Changing a minibinder against ribosome-binding factor A

The target was ribosome-binding factor A from Borreliaceae.

Target sequence: MYKNIKKFKLESFIAQEIGNLIVSGGIKDPRIHSFLTVVKVEFSKDLINAKVFMGSIKEGASLDNAVKALNNAKGFIQSQIIKRIKVRSTPKLLFVKDDSLSKSFYVNKLIEGLNTTREN

Starting binder sequence: SEEEKEKEMFKLMKELAEVMEEAEKADPKERKKVRKKFKKLKKKFEKLKEHSSALFITLLAMINYWIKKLQ

Modelled complex:
Amino acid sequence: MYKNIKKFKLESFIAQEIGNLIVSGGIKDPRIHSFLTVVKVEFSKDLINAKVFMGSIKEGASLDNAVKALNNAKGFIQSQIIKRIKVRSTPKLLFVKDDSLSKSFYVNKLIEGLNTTREN
Amino acid sequence: SEEEKEKEMFKLMKELAEVMEEAEKADPKERKKVRKKFKKLKKKFEKLKEHSSALFITLLAMINYWIKKLQ
């Protein structure tokens, strides 16, 4: 039973649990490195599906293989979320690559190369 | 001040990645020093007063994990 969980509270719980699983090595797949982070979660209108946008805080780290590994493990991840947050169910997860952090790294490099004070 | 918060968040993310790389290579004798770096970084993130962002929450989870692991 969803006990008064609003959409942003559900986003926070999902992000927290996914982050904890990644950093702790709780998902046994070498493609899932500890620098992965959840950038945002987008829910379908009926909350049946959730798209989880993944980034990395380490510049140059591969996201393609990590996202593939996360999708292969989504059943396990969903079960851990249910157990930890004590909800009846969680949306079905789809992990996708998010380029926003890598774009920020790239823009920052361009700015530094031009000796400008403006940064992202 | 939202632009200032975004710039500081990006700066702190870069710092976090560096400290995490240091933590992965740390000898047992370096654990206390690296743990202190995570504690300082946590305080900087908390000054941003950002509580609802998935990104912020995930970054704090990384920091808290390492503080506990290096204890």

All structures and effects described here were computed, and none was measured by experiment.

In round 1, the binder carrying Met13→Phe/Glu24→Val was predicted to bind far worse than the parent, the best design so far. Met13, in the binder's first helix, had lain against target Ile57 and Leu101, whereas Phe reached only Leu101. Val24 could not replace the hydrogen bond from Glu24 to target Ser34, and it also lost target Phe35. Either change could have contributed, and the starting design remained the parent.

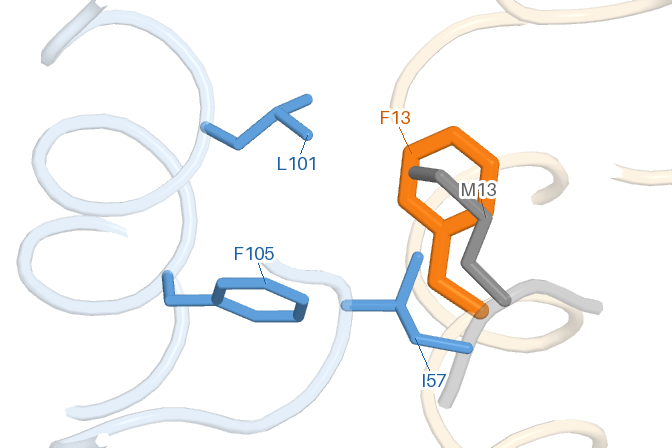
Met13→Phe near target Ile57, Leu101 and Phe105, with the old side chain gray, the new one orange and target residues blue. Each close-up shows one of several predicted models, with close polar atoms joined by dashes; the description keeps to bonds found in a majority of the models.

In round 2, Ala17→Leu/Leu55→Glu/Met62→Val presumably made the binder far inferior to the parent. The complex could not be modelled reliably, so only the old contacts offered clues. In the binder's third helix, Leu55 had rested on target Thr37 and Val39, and Met62 had spanned target Val23, Phe35, Thr37 and Ile57. A charge and a shorter side chain may have suited these largely nonpolar surfaces poorly.

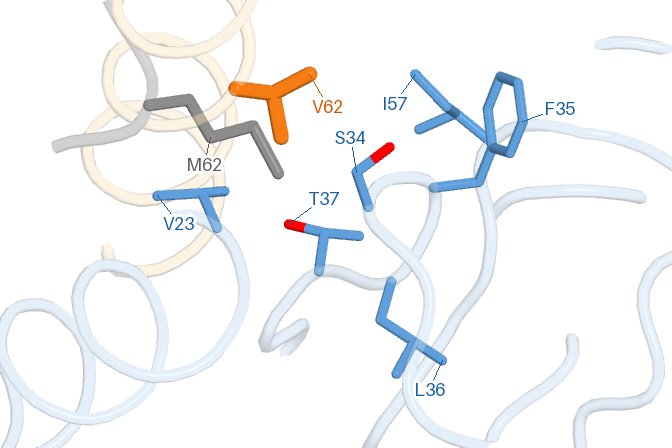
Met62→Val with target Val23, Phe35, Thr37 and Ile57.

Round 3 tried Ala17→Phe/Met20→Arg/Ile57→Val, which was expected to make the design bind much worse. Again, no trustworthy arrangement emerged. Binder Ala17 and Met20 had both met target Phe35, so a bulky ring and a positive charge together may have disrupted that patch. The shortening of binder Ile57, which had touched target Ser12 and Gln16, could not be judged separately.

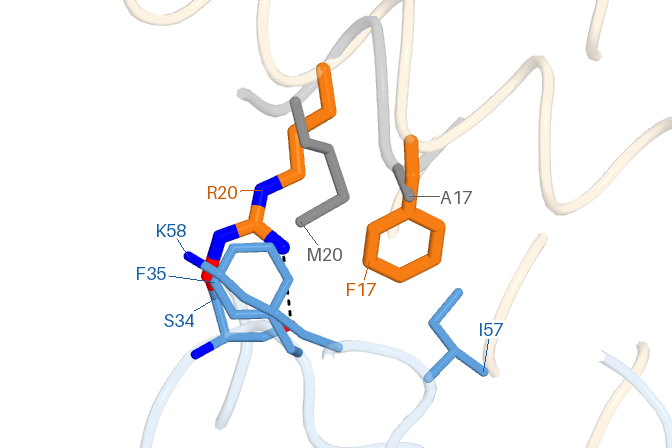
Met20→Arg and Ala17→Phe with target Ser34, Phe35, Ile57 and Lys58.

In round 4, predicted affinity for the Phe10→Leu/Ala17→Gly variant stayed about the same. Leu10 retained target Ser104 and Phe105 but lost Asn108, while Gly17, lacking a side chain, only grazed target Phe35 and Ile57. New contacts from binder Met13 to target Phe105 and binder Leu55 to target Leu101 may have compensated. The parent was kept.

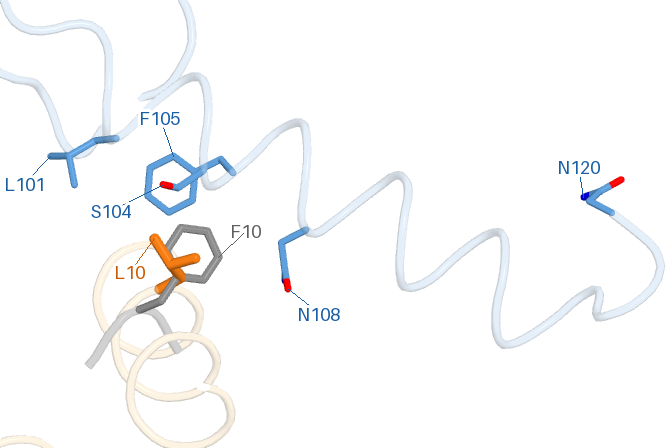
Phe10→Leu with target Leu101, Ser104, Phe105 and Asn108.

On the prediction for round 5, Phe10→Val/Thr58→Tyr would make binding much weaker. Val10 preserved the contacts of Phe10. Thr58 had sat against target Thr37, whereas Tyr spread over target Ile18, Gly19, Leu36, Thr37 and Val38 and hydrogen-bonded to the Leu36 backbone. However, binder Met62 lost target Phe35 and Thr37, and binder Ile57 lost target Gln16. The large ring may have made its contacts at its neighbors' expense.

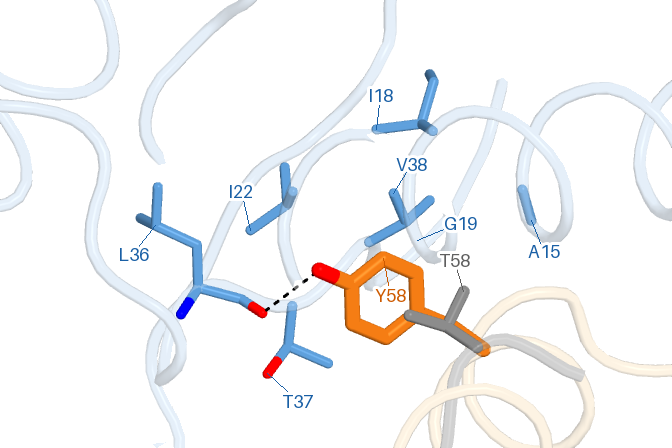
Thr58→Tyr with target Ile18, Gly19, Leu36, Thr37 and Val38.

The Glu21→Gly/Ala54→Asn/Leu55→Ile changes of round 6 sharply reduced predicted affinity. Gly21 gave up the salt bridge to target Lys58 and most of the contact with target Phe35. Asn54 left target Glu11 for Ala15 and Lys40 and hydrogen-bonded to the target's Val41 backbone. Ile55 added target Leu101 but lacked the backbone hydrogen bond that Leu55 had made with target Val38. The new interactions apparently did not repay the lost ones.

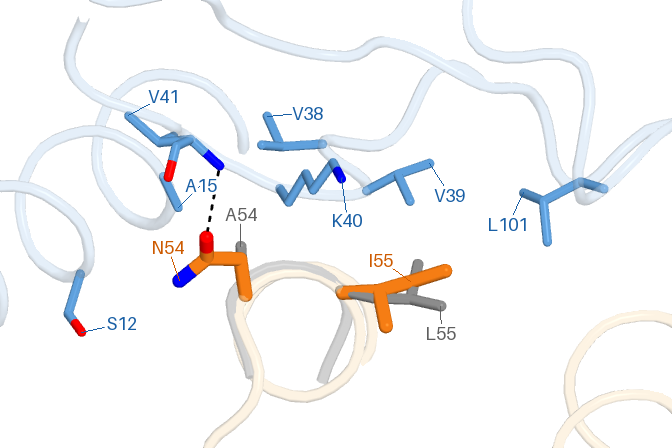
Ala54→Asn and Leu55→Ile with target Ala15, Val38, Val39, Lys40, Val41 and Leu101.

Versus the parent, the Ala17→Val/Glu21→Trp variant of round 7 was predicted to bind worse. Val17 held the same partners as alanine, target Phe35 and Ile57. Trp21 lay against target Phe35 and Lys58 but, being uncharged, could not form the salt bridge, and binder Glu24 slipped off target Phe35. As in round 6, the missing charge pair was a plausible cost.

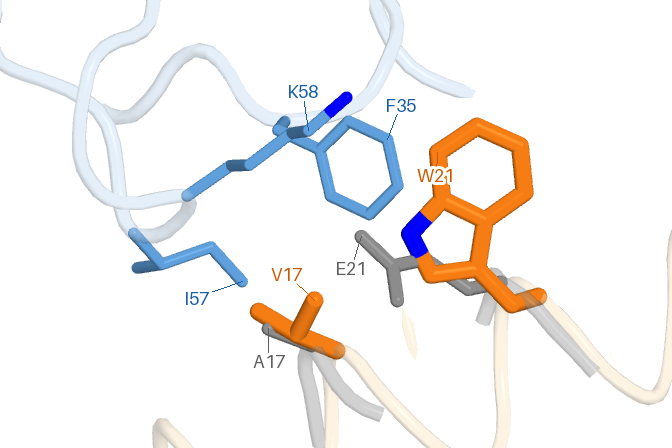
Ala17→Val and Glu21→Trp with target Phe35, Ile57 and Lys58.

In round 8, Lys7→Leu/Ala17→Val/Ile57→Thr presumably left the binder on par with the parent, which was retained. Leu7 brushed target Asn108, where lysine had made no lasting contact, and Val17 added target Lys58 to its partners. The smaller Thr57 kept target Gln16 but lost Ser12. Val17 thus appeared tolerable, which pointed toward Trp21 as the likelier liability in round 7.

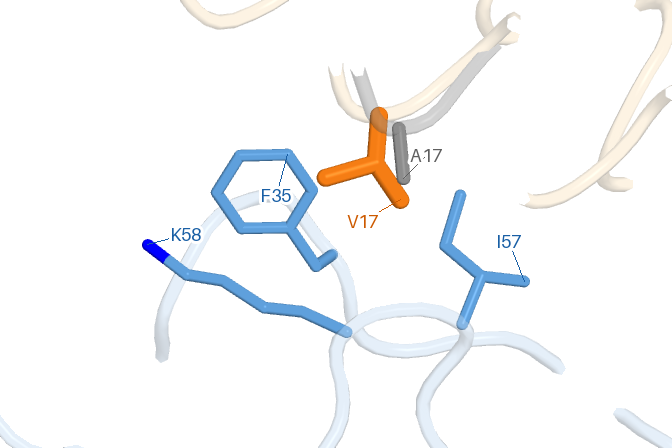
Ala17→Val with target Phe35, Ile57 and Lys58.

Round 9 introduced Ala17→Leu/Leu55→Ile/Tyr65→Asp, which was expected to make the design bind worse. Leu17 reached target Lys58, but binder Glu21 and Glu24 lost target Phe35, and binder Met20 lost target Ser34, perhaps through crowding. This time Ile55 preserved the backbone bond to target Val38. Tyr65 had covered target Val23 and Ser24, while the short, charged Asp met only the nonpolar Val23, a chemically poor match.

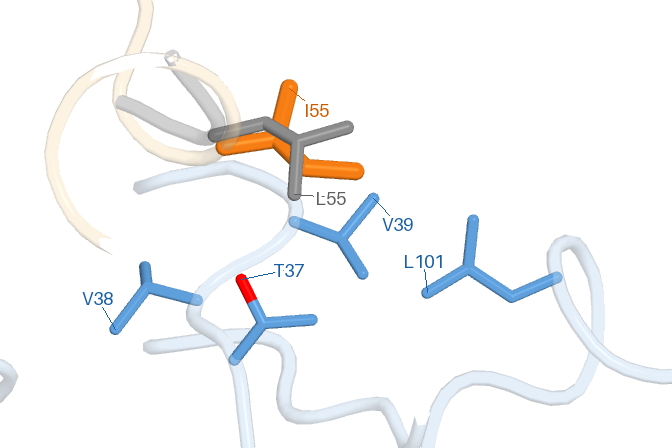
Leu55→Ile with target Thr37, Val38, Val39 and Leu101.

In round 10, predicted affinity for the Phe10→Ile/Met13→Ile/Ser52→Pro variant went up. Ile10 stayed on target Ser104 and Phe105 without reaching Asn108. Ile13 kept target Ile57 and exchanged Leu101 for Phe105, while binder Leu55 picked up target Leu101. In the binder's loop, Pro52 skimmed target Phe8, where serine had skimmed target Ser12. The isoleucines may have fitted well around the Phe105 ring, and proline may have stiffened the loop, but their effects were not separated. All three changes were carried forward in the new parent.

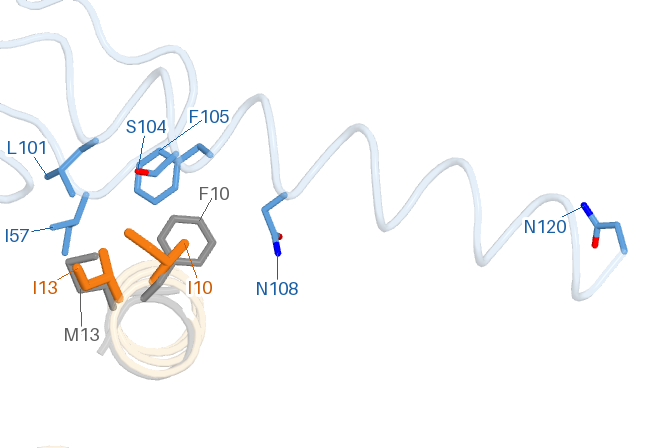
Phe10→Ile and Met13→Ile with target Ile57, Leu101, Ser104, Phe105 and Asn108.

On the prediction for round 11, Met20→Tyr/Tyr65→Asn would make binding much weaker. Tyr20 kept target Ser34 and Phe35, adding target Ile57 and a hydrogen bond to the Ser34 backbone, whereas Asn65 lost target Ser24. Elsewhere, binder Ala17 lost target Phe35, and binder Leu55 left target Thr37 and moved its backbone bond from target Val38 to Val39. This suggested a shifted fit that the new bonds did not offset.

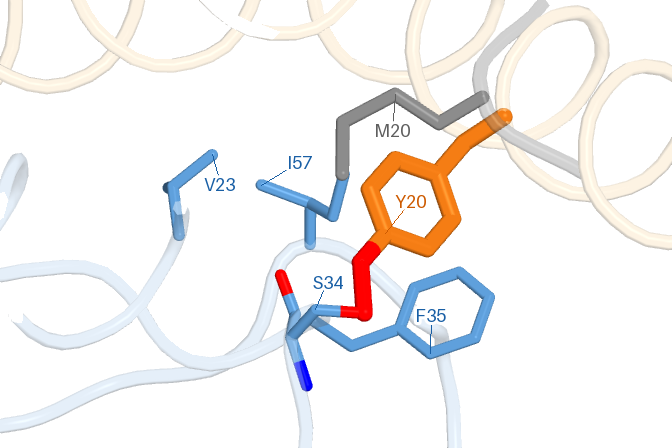
Met20→Tyr with target Val23, Ser34, Phe35 and Ile57.

The Leu16→Gly/Glu21→Trp/Tyr65→Met changes of round 12 greatly reduced predicted affinity, and the binder's placement was too uncertain to read new contacts. The changes removed the leucine that had leaned on target Ile57, the charge paired with target Lys58 and the ring over target Val23 and Ser24. Glycine might also have loosened the first helix.

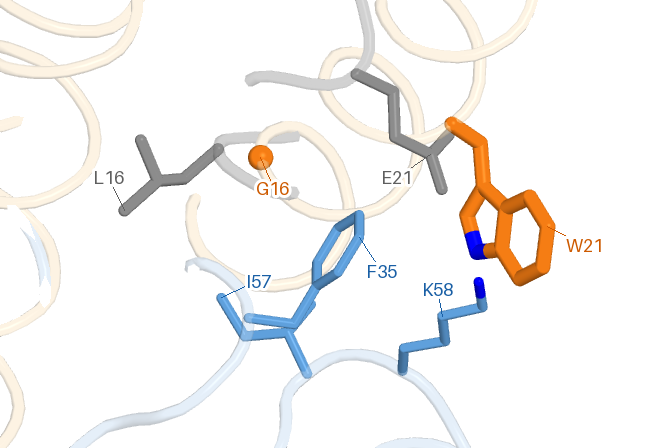
Glu21→Trp and Leu16→Gly with target Phe35, Ile57 and Lys58.

Versus the parent, the Ile10→Leu/Ala61→Tyr variant of round 13 was predicted to bind worse. Leu10 kept its predecessor's contacts and added target Asn108. Ala61 had only just reached target Asn20 and Val23, whereas Tyr pressed on target Gln16 and Asn20. Meanwhile, binder Ile57 lost target Ser12 and Gln16, and binder Met62 lost target Phe35. The ring may have been too large for the gap between the helices.

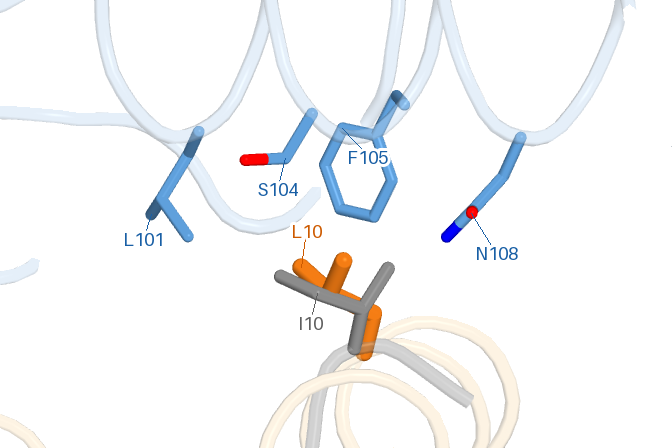
Ile10→Leu with target Leu101, Ser104, Phe105 and Asn108.

In round 14, Met20→Leu/Ile57→Asp presumably made the binder inferior to the parent. Leu20 met target Ser34 and Phe35 just as methionine had. Asp57 retained target Gln16 and replaced the nonpolar contact with target Ser12 by a hydrogen bond. Binder Leu55 lost its backbone bond to target Val38, and binder Met62 lost target Phe35. Stripping water from a carboxylate is costly, which may also have outweighed the new bond.

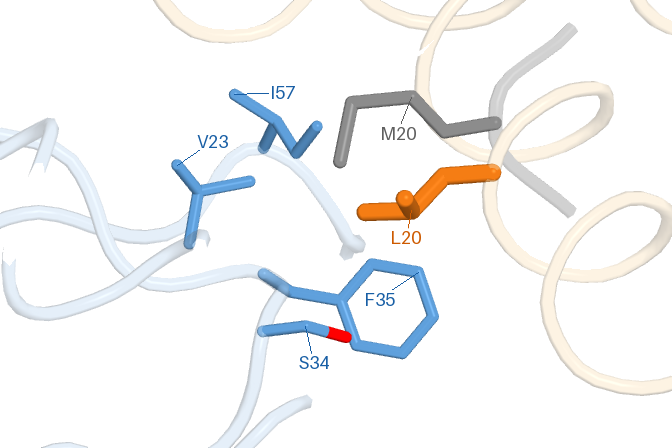
Met20→Leu with target Val23, Ser34, Phe35 and Ile57.

Round 15 brought Ile13→Arg/Leu55→Phe/Ala61→Lys, which was expected to make the design bind far worse. Arg13 abandoned target Ile57 and Phe105 for Leu101, placing a charged residue beside a hydrophobic one. Phe55 kept target Thr37 and Val39 but lost Leu101 and the backbone bond to Val38. Lys61 reached target Gln16, while binder Ile57 lost target Ser12. Any of these larger side chains could have disturbed the fit.

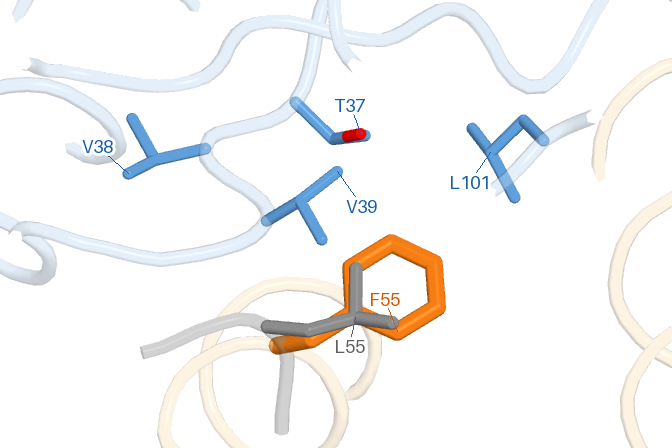
Leu55→Phe with target Thr37, Val38, Val39 and Leu101.

In round 16, predicted affinity for the Glu24→Ala/Ala61→Leu variant stayed about the same. Leu61 settled against target Gln16, Gly19 and Asn20, and binder Thr58 now hydrogen-bonded to target Thr37 and the Val38 backbone. However, Ala24 lost target Ser34 and Phe35, and binder Ile57 lost target Ser12. Gains and losses may have cancelled, and neither change was adopted.

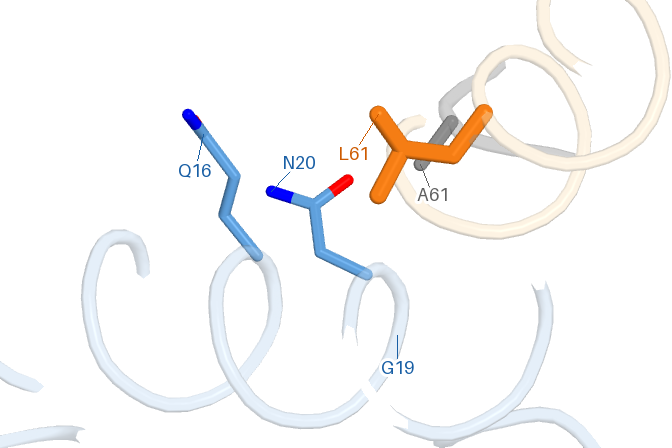
Ala61→Leu with target Gln16, Gly19 and Asn20.

On the prediction for round 17, Glu6→Gln/Ala61→Val would make binding stronger. Neither residue at binder position 6 touched the target consistently, making Val61 the likelier contributor, although it was not tested alone. Like leucine, it met target Gln16, Gly19 and Asn20, but binder Ile57 now kept target Ser12. Binder Thr58 formed the same hydrogen bonds as in round 16 and reached target Ala15, while binder Leu55 lost target Val39. Valine seemed to fill the gap without crowding, and both changes passed into the new parent.

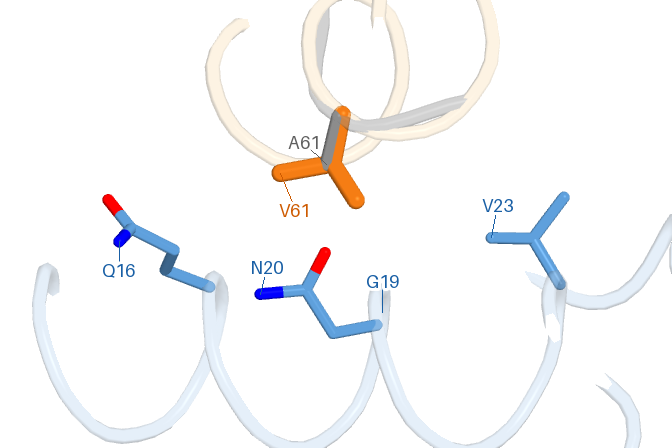
Ala61→Val with target Gln16, Gly19, Asn20 and Val23.

The Leu55→Arg/Ile57→Leu/Leu59→Glu changes of round 18 reduced predicted affinity. Arg55 formed a salt bridge with target Glu11 but gave up target Thr37, Leu101 and the backbone bond to Val38. Leu57 moved from target Ser12 and Gln16 to Glu11 and Ala15. Glu59 hydrogen-bonded to target Thr37, which leucine had only brushed. The new polar interactions apparently could not replace the hold that Leu55 had provided.

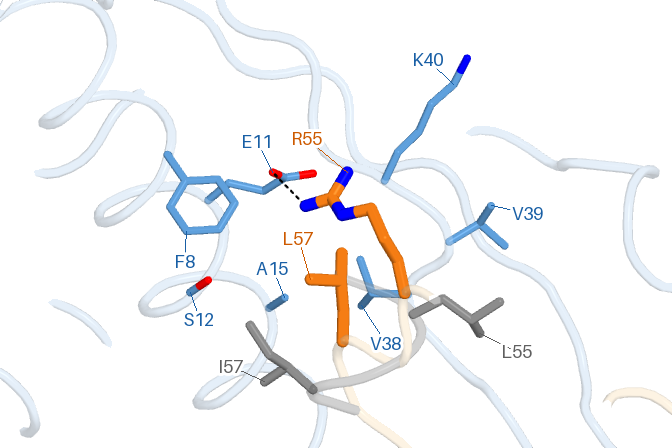
Ile57→Leu and Leu55→Arg with target Glu11, Ser12, Ala15, Val38 and Val39.

The best design overall came from round 17 and carried Glu6→Gln/Phe10→Ile/Met13→Ile/Ser52→Pro/Ala61→Val. It was predicted to bind better than the starting design, and its interface was modelled with confidence.

Final binder sequence: SEEEKQKEMIKLIKELAEVMEEAEKADPKERKKVRKKFKKLKKKFEKLKEHPSALFITLLVMINYWIKKLQ

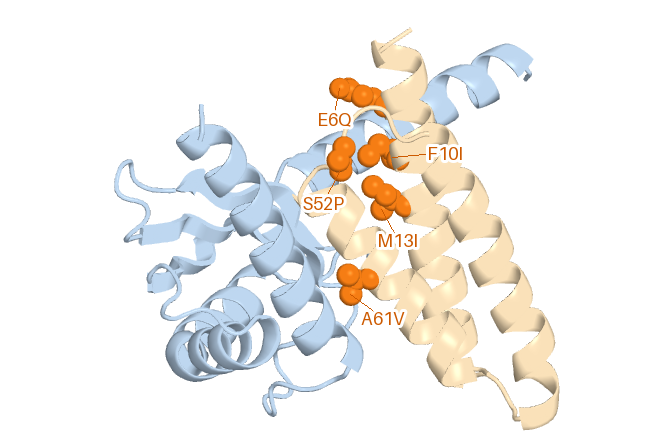
The whole final complex, with the target pale blue, the binder pale orange and the side chains that differ from the start as orange spheres.

Along the binder's first helix, the predictions favored aliphatic side chains against the target's hydrophobic patches: Ile10 and Ile13 by target Phe105, and Leu16, a small residue at 17 and Met20 around target Ile57 and Phe35. They also favored keeping Glu21 paired with target Lys58 and, less clearly, Glu24 bonded to target Ser34.

Along the third helix, they favored Leu55 with its backbone bond to target Val38, Ile57 against target Ser12 and Gln16, and a small hydroxyl-bearing Thr58 beside target Thr37. Compact Val61 suited the space over target Gly19, flexible Met62 bridged target Val23 and Phe35, and aromatic Tyr65 covered target Val23 and Ser24. Pro52 in the preceding loop rested on target Phe8.

The predictions disfavored designs with new aromatic rings at binder positions 13, 17, 20, 21, 55, 58 or 61, or new charges at 13, 20, 55, 57, 61 or 65. Because changes always came in groups, these preferences remained inferences. Overall, they favored modest changes that filled space while preserving neighboring contacts.